# Side-chain swaps in a minibinder for a bacterial isomerase

The target was 5-carboxymethyl-2-hydroxymuconate isomerase from Pseudoalteromonas: MPHIIIEHSPTLQIDASELLSSVHQSVIDSTLFDITTIKTRLIEYQACLLGDGKKDFVHVQIHLLEGRTQAQKQILSELVLARLQHVLSDSVSLSVHPYDLDPTIYRKN

The starting design was an 82-residue minibinder: NSSSSLSEEERRREAFLFPFRAIIRVLANMEGVSEEELEAIKRYFEENEEEVYEAFEEVTGGKRPTIESYVEVVRRLRRKLQ

Computed backbone of the complex, before any changes:
Amino acid sequence: MPHIIIEHSPTLQIDASELLSSVHQSVIDSTLFDITTIKTRLIEYQACLLGDGKKDFVHVQIHLLEGRTQAQKQILSELVLARLQHVLSDSVSLSVHPYDLDPTIYRKN
Amino acid sequence: NSSSSLSEEERRREAFLFPFRAIIRVLANMEGVSEEELEAIKRYFEENEEEVYEAFEEVTGGKRPTIESYVEVVRRLRRKLQ
């Protein structure tokens, strides 16, 4: 069931399809989800300022139904981060965070 | 330089080993492995990647790994180094 939101700076140097598929595959590799339920998307911001002066960032939010352990969520975060580090320059600020959703209020068709 | 494509075998090998490299510390923490043991396991893995790949094939029966299969490979490496 996860929704994966890839947020990035306007000047990021990477093919959008490559970034999208890399993150999507890393979520598959976590083995935590039915592959058919994974929904991944990109949003490019118009502008950004980073406190350390870096030009570019990628931040990945992972919204998943609650019930996974802290270790499982750490596995998920590490896999996504490793894939980002593999495809992006060391000059890009990278971060990943999973967020638990309450299954009693989440709805889908 | 090198060939523009990896062999199918190399791609399959990396499909198992790349995720393992990324999460081995988390797996070790789940198993209560000390920092000293973890470094020994990582060094062994780096020096014996083919053996580790073969362990994954055996544990998974050639299917996609699960968290439990990753943990089982950590347990095997731990036993080998004891």

The site had two parts. A target helix running from Ala71 to His86 offered nonpolar side chains, including Ile75, Leu79 and Ala82. The binder's first helix lay against it through Phe18, Ala22, Ile23, Val26 and Met30, joined by Ile67 from the fourth helix. On a neighbouring stretch of the target, Asp29 met binder Pro19, while Ile28 and Ile35 met binder Arg64.

All structures and binding effects here were predicted by a model, so experiments might disagree. Each candidate carried one swap in the binder and was compared with the incumbent, the best design so far.

## 1. Asparagine in place of Phe18

The predicted effect of asparagine in place of Phe18 was strongly negative. The phenyl ring had rested against target Ala82, Arg83 and His86, and without it the binder could not be placed with confidence. A small polar amide was probably a poor substitute for that broad nonpolar surface.

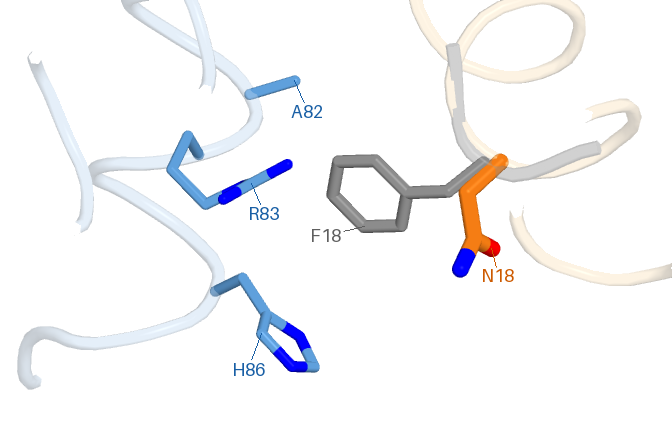
Asparagine (orange) in place of Phe18 (gray), with target Ala82, Arg83 and His86 in blue. Dashes in these pictures mark polar contacts in a single prediction; the text follows the consensus of the predictions, so the two can differ.

## 2. Aspartate in place of Arg64

Aspartate in place of Arg64 had a negative predicted effect. From its loop, arginine had hydrogen-bonded to the backbone of target Ile28 and leaned on Ile35. Aspartate made no lasting contact, although binder Pro19 gained one with target Leu79. A negative charge may have been unwelcome near a stretch bearing the target's Asp29.

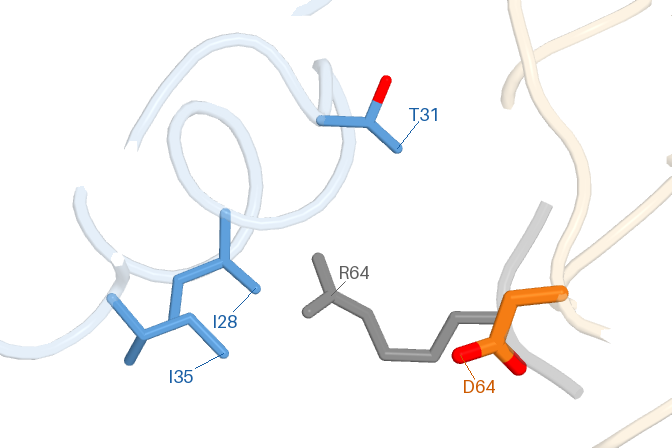
Aspartate in place of Arg64, with target Ile28, Thr31 and Ile35.

## 3. Phenylalanine in place of Tyr70

With phenylalanine in place of Tyr70, the predicted effect was neutral. Neither ring, on the binder's fourth helix, touched the target consistently, so the hydroxyl apparently mattered little. The incumbent kept its tyrosine.

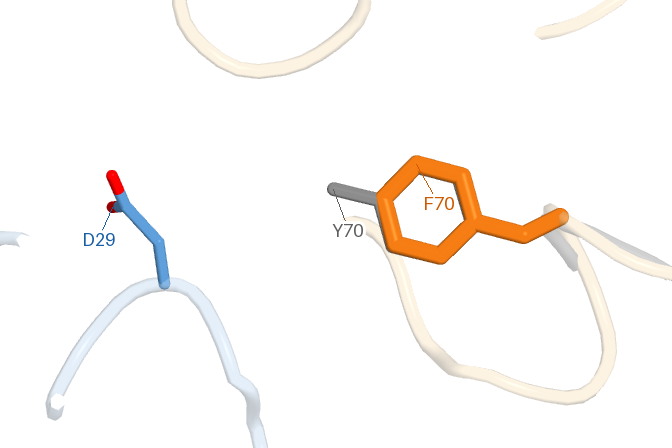
Phenylalanine in place of Tyr70, with target Asp29.

## 4. Valine in place of Ile23

Putting valine in place of Ile23 gave a negative predicted effect. Isoleucine had nestled against target Ile75 and Leu79, whereas this candidate had no reliable binding arrangement. Being one carbon smaller, valine may have filled that space less completely.

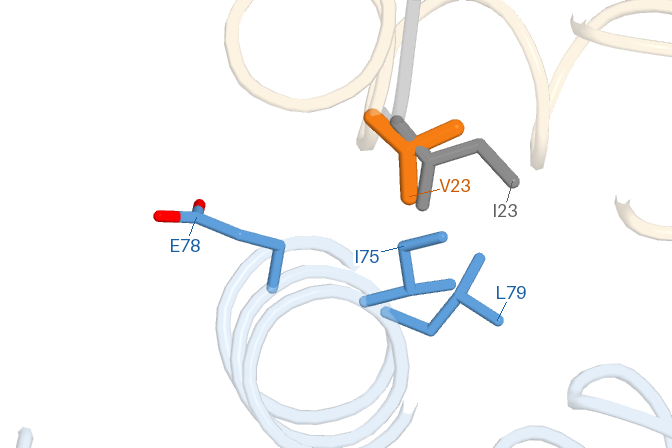
Valine in place of Ile23, beside target Ile75, Glu78 and Leu79.

## 5. Glutamine in place of Phe18

For glutamine in place of Phe18, the predicted effect was large and negative. The ring that had covered target Ala82, Arg83 and His86 was gone, and the binder's position became uncertain. Glutamine's extra length over asparagine brought no rescue, suggesting that reach alone was insufficient.

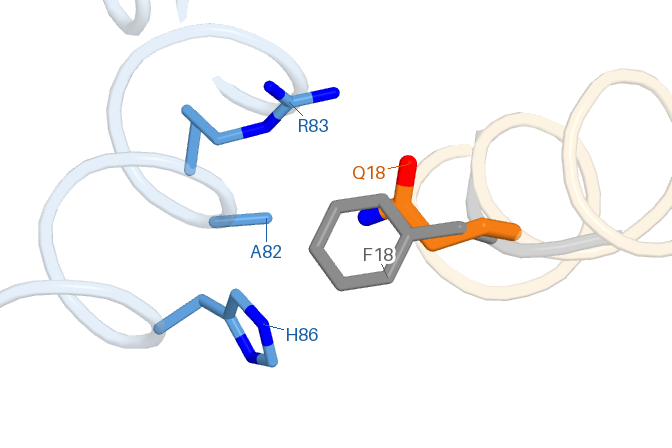
Glutamine in place of Phe18, beside target Ala82, Arg83 and His86.

## 6. Phenylalanine in place of Arg64

Phenylalanine in place of Arg64 was strongly negative in its predicted effect. Where arginine had engaged the backbone of target Ile28 and touched Ile35, no dependable complex now emerged. A rigid ring may have been hard to accommodate at this loop position.

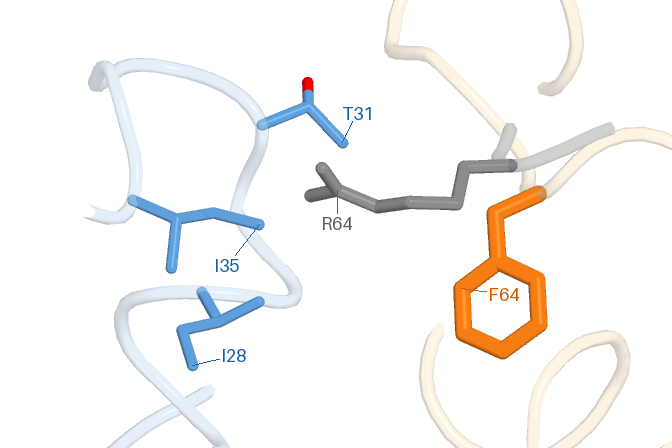
Phenylalanine in place of Arg64, overlaid on the incumbent's pose, with target Ile28, Thr31 and Ile35.

## 7. Leucine in place of Phe18

Leucine in place of Phe18 produced a large negative predicted effect. Although still hydrophobic, it gave no trustworthy placement against target Ala82, Arg83 and His86. Taken with the two amides, this suggested that the patch needed the size or flat aromatic face of phenylalanine.

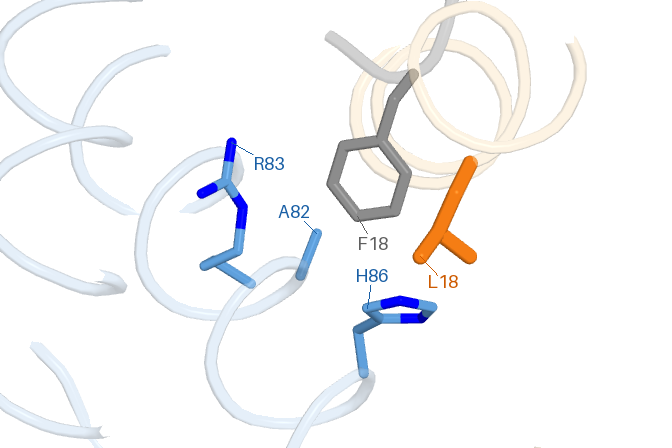
Leucine in place of Phe18, with target Ala82, Arg83 and His86.

## 8. Leucine in place of Ile23

When leucine stood in place of Ile23, the predicted effect was negative. It still met target Ile75 and Leu79, but binder Met30 lost contact with target Ala71. Moving the side chain's branch point may have shifted how the helix sat. Together with valine, this pointed to a need for both the size and the shape of isoleucine.

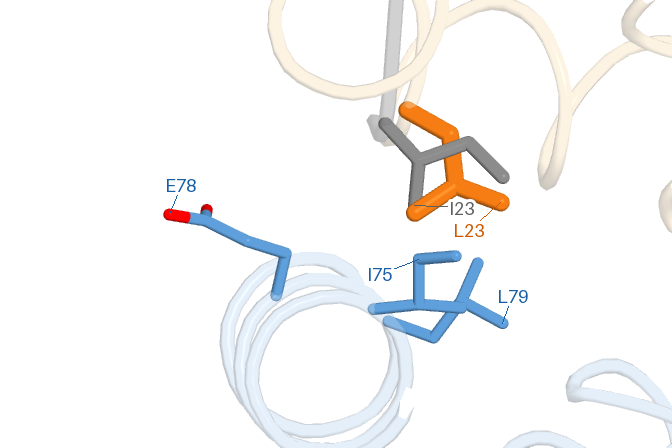
Leucine in place of Ile23, with target Ile75, Glu78 and Leu79.

## 9. Valine in place of Leu27

Valine in place of Leu27 had essentially no predicted effect. Both side chains only grazed target Ile75 from the binder's first helix, so a smaller nonpolar residue seemed acceptable. The swap was not carried forward.

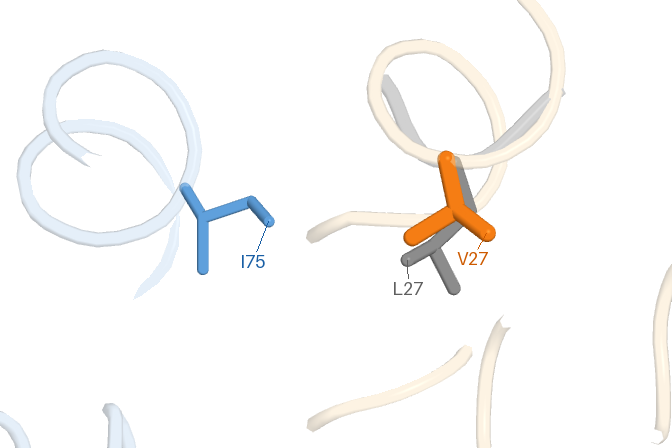
Valine in place of Leu27, near target Ile75.

## 10. Leucine in place of Arg64

The predicted effect of leucine in place of Arg64 was neutral, and arginine stayed. Leucine kept neither the hydrogen bond to target Ile28 nor steady contact with Ile35. Those interactions therefore looked dispensable, implying that aspartate and phenylalanine had brought problems of their own.

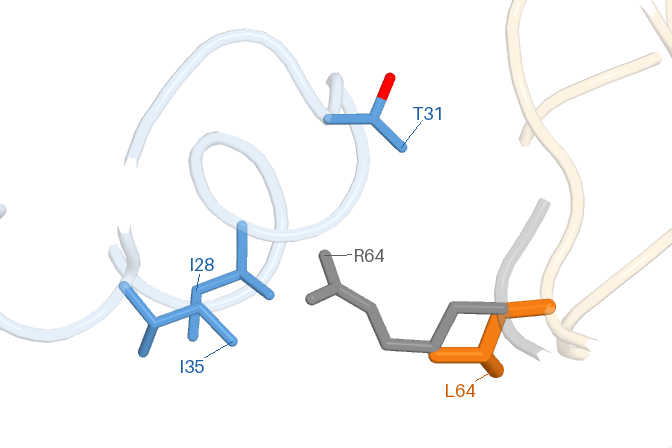
Leucine in place of Arg64, near target Ile28, Thr31 and Ile35.

## 11. Methionine in place of Val26

With methionine in place of Val26 came a negative predicted effect. Valine had sat against target Ala71, Gln74 and Ile75. Methionine kept Gln74 and Ile75 and reached Glu78, but both it and binder Met30 were out of contact with target Ala71. The longer side chain perhaps eased this end of the helix away.

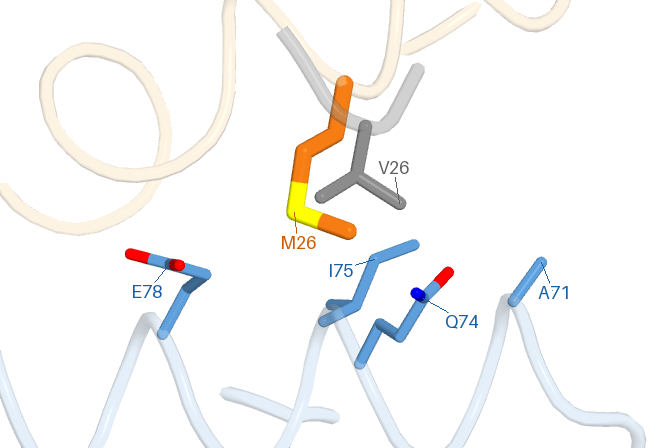
Methionine in place of Val26, with target Ala71, Gln74, Ile75 and Glu78.

## 12. Arginine in place of Leu27

Arginine in place of Leu27 had a sharply negative predicted effect. Leucine had only brushed target Ile75, too light a contact to explain why the candidate lacked a reliable placement. Since valine had been tolerated, a long charged side chain may have disturbed nonpolar packing, either at the interface or within the binder.

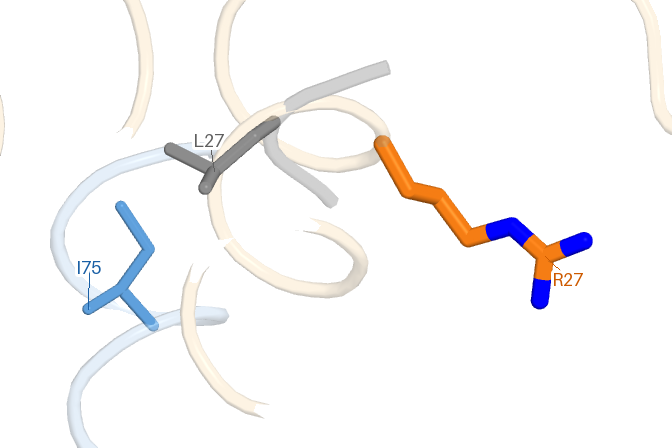
Arginine in place of Leu27, superimposed on the incumbent's pose, with target Ile75.

## 13. Alanine in place of Val26

For alanine in place of Val26, the predicted effect was strongly negative. Valine's fit against target Ala71, Gln74 and Ile75 gave way to an uncertain complex. A lone methyl group probably left too much of that space empty.

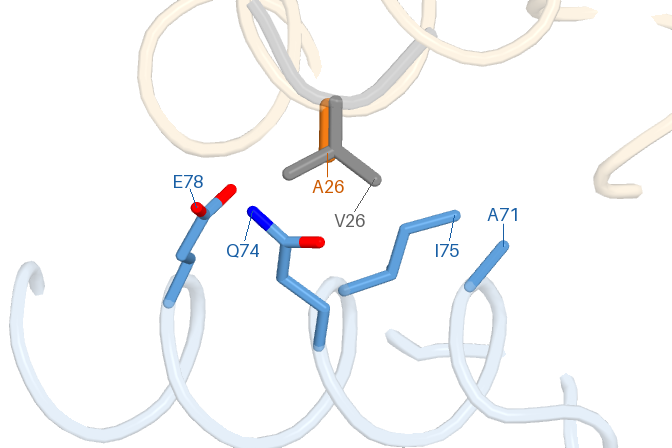
Alanine in place of Val26, beside target Ala71, Gln74, Ile75 and Glu78.

## 14. Serine in place of Val26

Serine in place of Val26 gave a negative predicted effect. The binder again had no well-defined position, and a small polar residue presumably could not reproduce valine's packing with target Ala71, Gln74 and Ile75. The contacts did not explain why serine cost less than alanine.

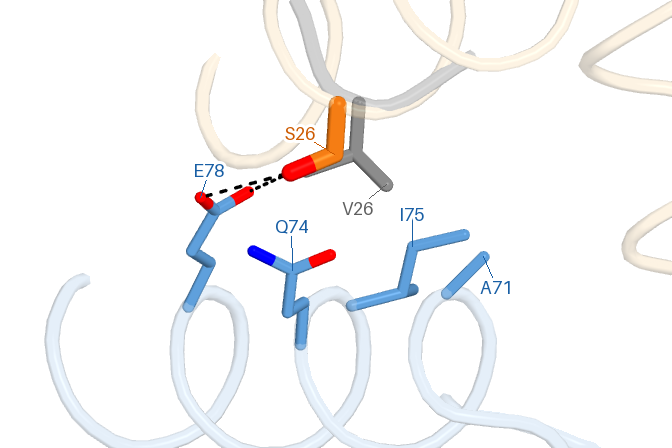
Serine in place of Val26, near target Ala71, Gln74, Ile75 and Glu78.

## 15. Tyrosine in place of Val26

The candidate with tyrosine in place of Val26 showed a negative predicted effect. It could not be confidently seated, perhaps because the ring was too bulky for valine's spot by target Ala71, Gln74 and Ile75. Both smaller and larger replacements had now fallen short.

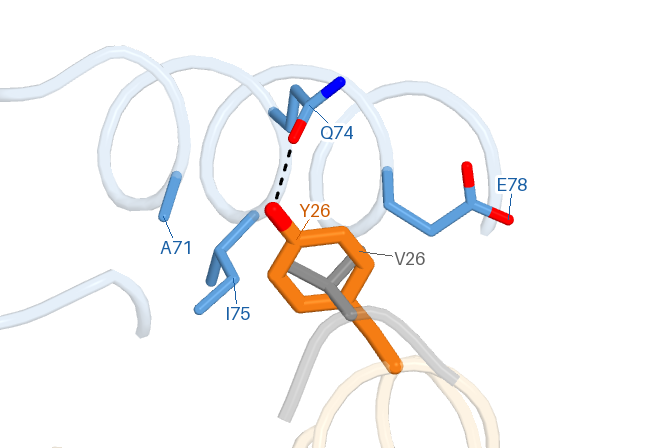
Tyrosine in place of Val26, with target Ala71, Gln74, Ile75 and Glu78.

## 16. Tryptophan in place of Arg64

Tryptophan in place of Arg64 was negative in its predicted effect. No convincing arrangement replaced the one in which arginine had met target Ile28 and Ile35. Aromatic rings seemed ill suited here, though size alone could not account for it, as the smaller phenylalanine had fared worse. The starting design remained the incumbent.

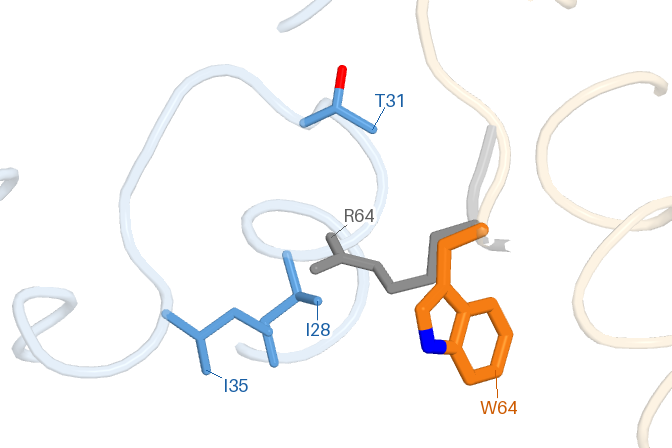
Tryptophan in place of Arg64, with target Ile28, Thr31 and Ile35.

## 17. Arginine in place of Ala15

With arginine in place of Ala15, the predicted effect was positive, and this candidate became the incumbent. Neither residue, on the binder's first helix, held a steady contact with the target, so the contacts left the gain unexplained. Longer-range attraction to the target's Asp29 was one possibility.

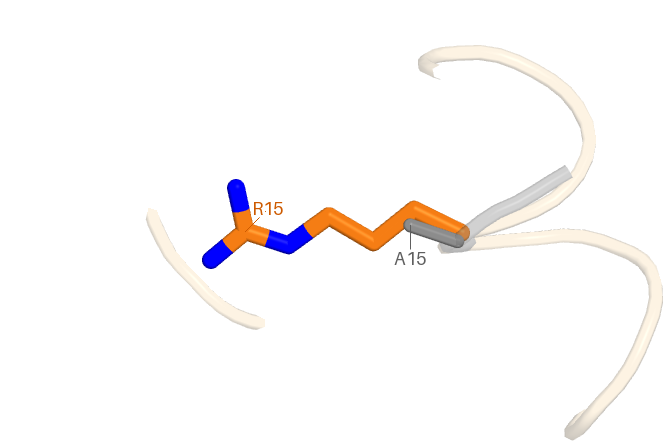
Arginine in place of Ala15, with no target residue close enough to be drawn.

## 18. Asparagine in place of Pro19

Asparagine in place of Pro19, added to the incumbent carrying Arg15, had a strongly positive predicted effect and was kept. In that incumbent, proline had only skimmed target Asp29 and Leu79. Asparagine pressed against both and hydrogen-bonded to Asp29, which proline, having no donor, could not do.

Elsewhere, binder Arg15 now met target Asp29, and binder Ile67 reached target Leu32. The hydrogen bond from binder Arg64 to the backbone of target Ile28, seen in the starting design, also returned. Asparagine's own hydrogen bond probably helped, and removing a proline may have let the helix settle, but the swap did not separate these explanations.

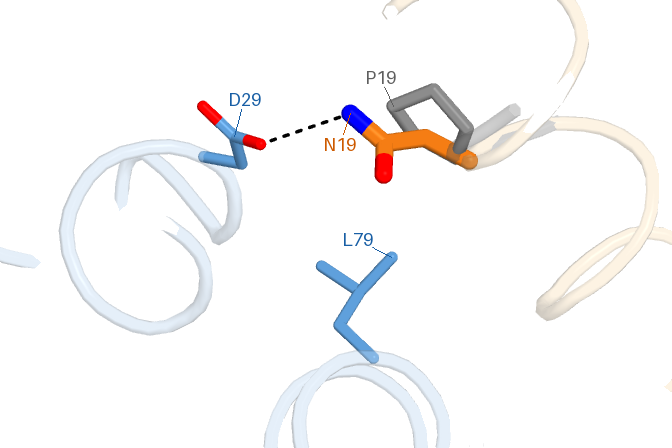
Asparagine in place of Pro19, with target Asp29 and Leu79.

## The final design

The best design overall carried arginine in place of Ala15 and asparagine in place of Pro19: NSSSSLSEEERRRERFLFNFRAIIRVLANMEGVSEEELEAIKRYFEENEEEVYEAFEEVTGGKRPTIESYVEVVRRLRRKLQ

Relative to the start, the combined predicted effect was strongly positive. The interface was modelled with confidence and included a salt bridge between binder Arg15 and target Asp29.

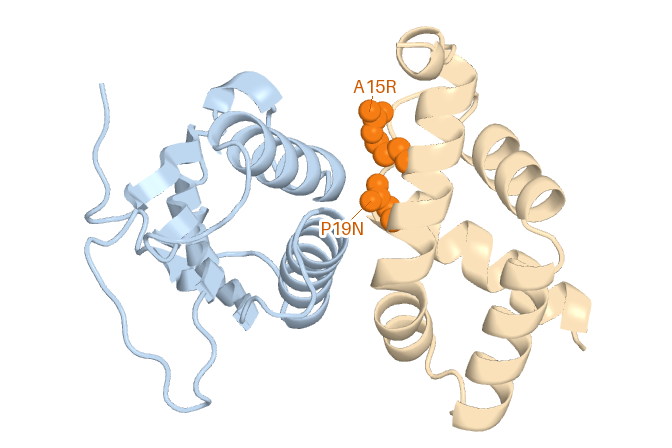
The whole final complex, with the target in pale blue, the binder in pale orange and the side chains that differ from the start as orange spheres.

## What this target wanted from a binder

Along the target helix, the predictions favored closely fitted nonpolar side chains. Binder position 18 did best with phenylalanine's ring against target Ala82, Arg83 and His86, position 23 with isoleucine against Ile75 and Leu79, and position 26 with compact, branched valine against Ala71, Gln74 and Ile75. Binder Met30 added contact with target Ala71, and binder Ile67 with target Leu32, Gln72 and Ile75, though neither was varied.

Around target Asp29, the predictions favored polar partners: a hydrogen-bonding asparagine at binder position 19 and a positively charged arginine at position 15, one helical turn away. The asparagine was tested only with that arginine present.

The binder changes to avoid, by the same predictions, were losing the ring at position 18, reshaping the side chain at 23, shrinking or enlarging it at 26, and putting arginine at 27, where leucine or valine served. Loop position 64 accepted arginine or leucine, while the acidic and aromatic residues tried there were disfavored.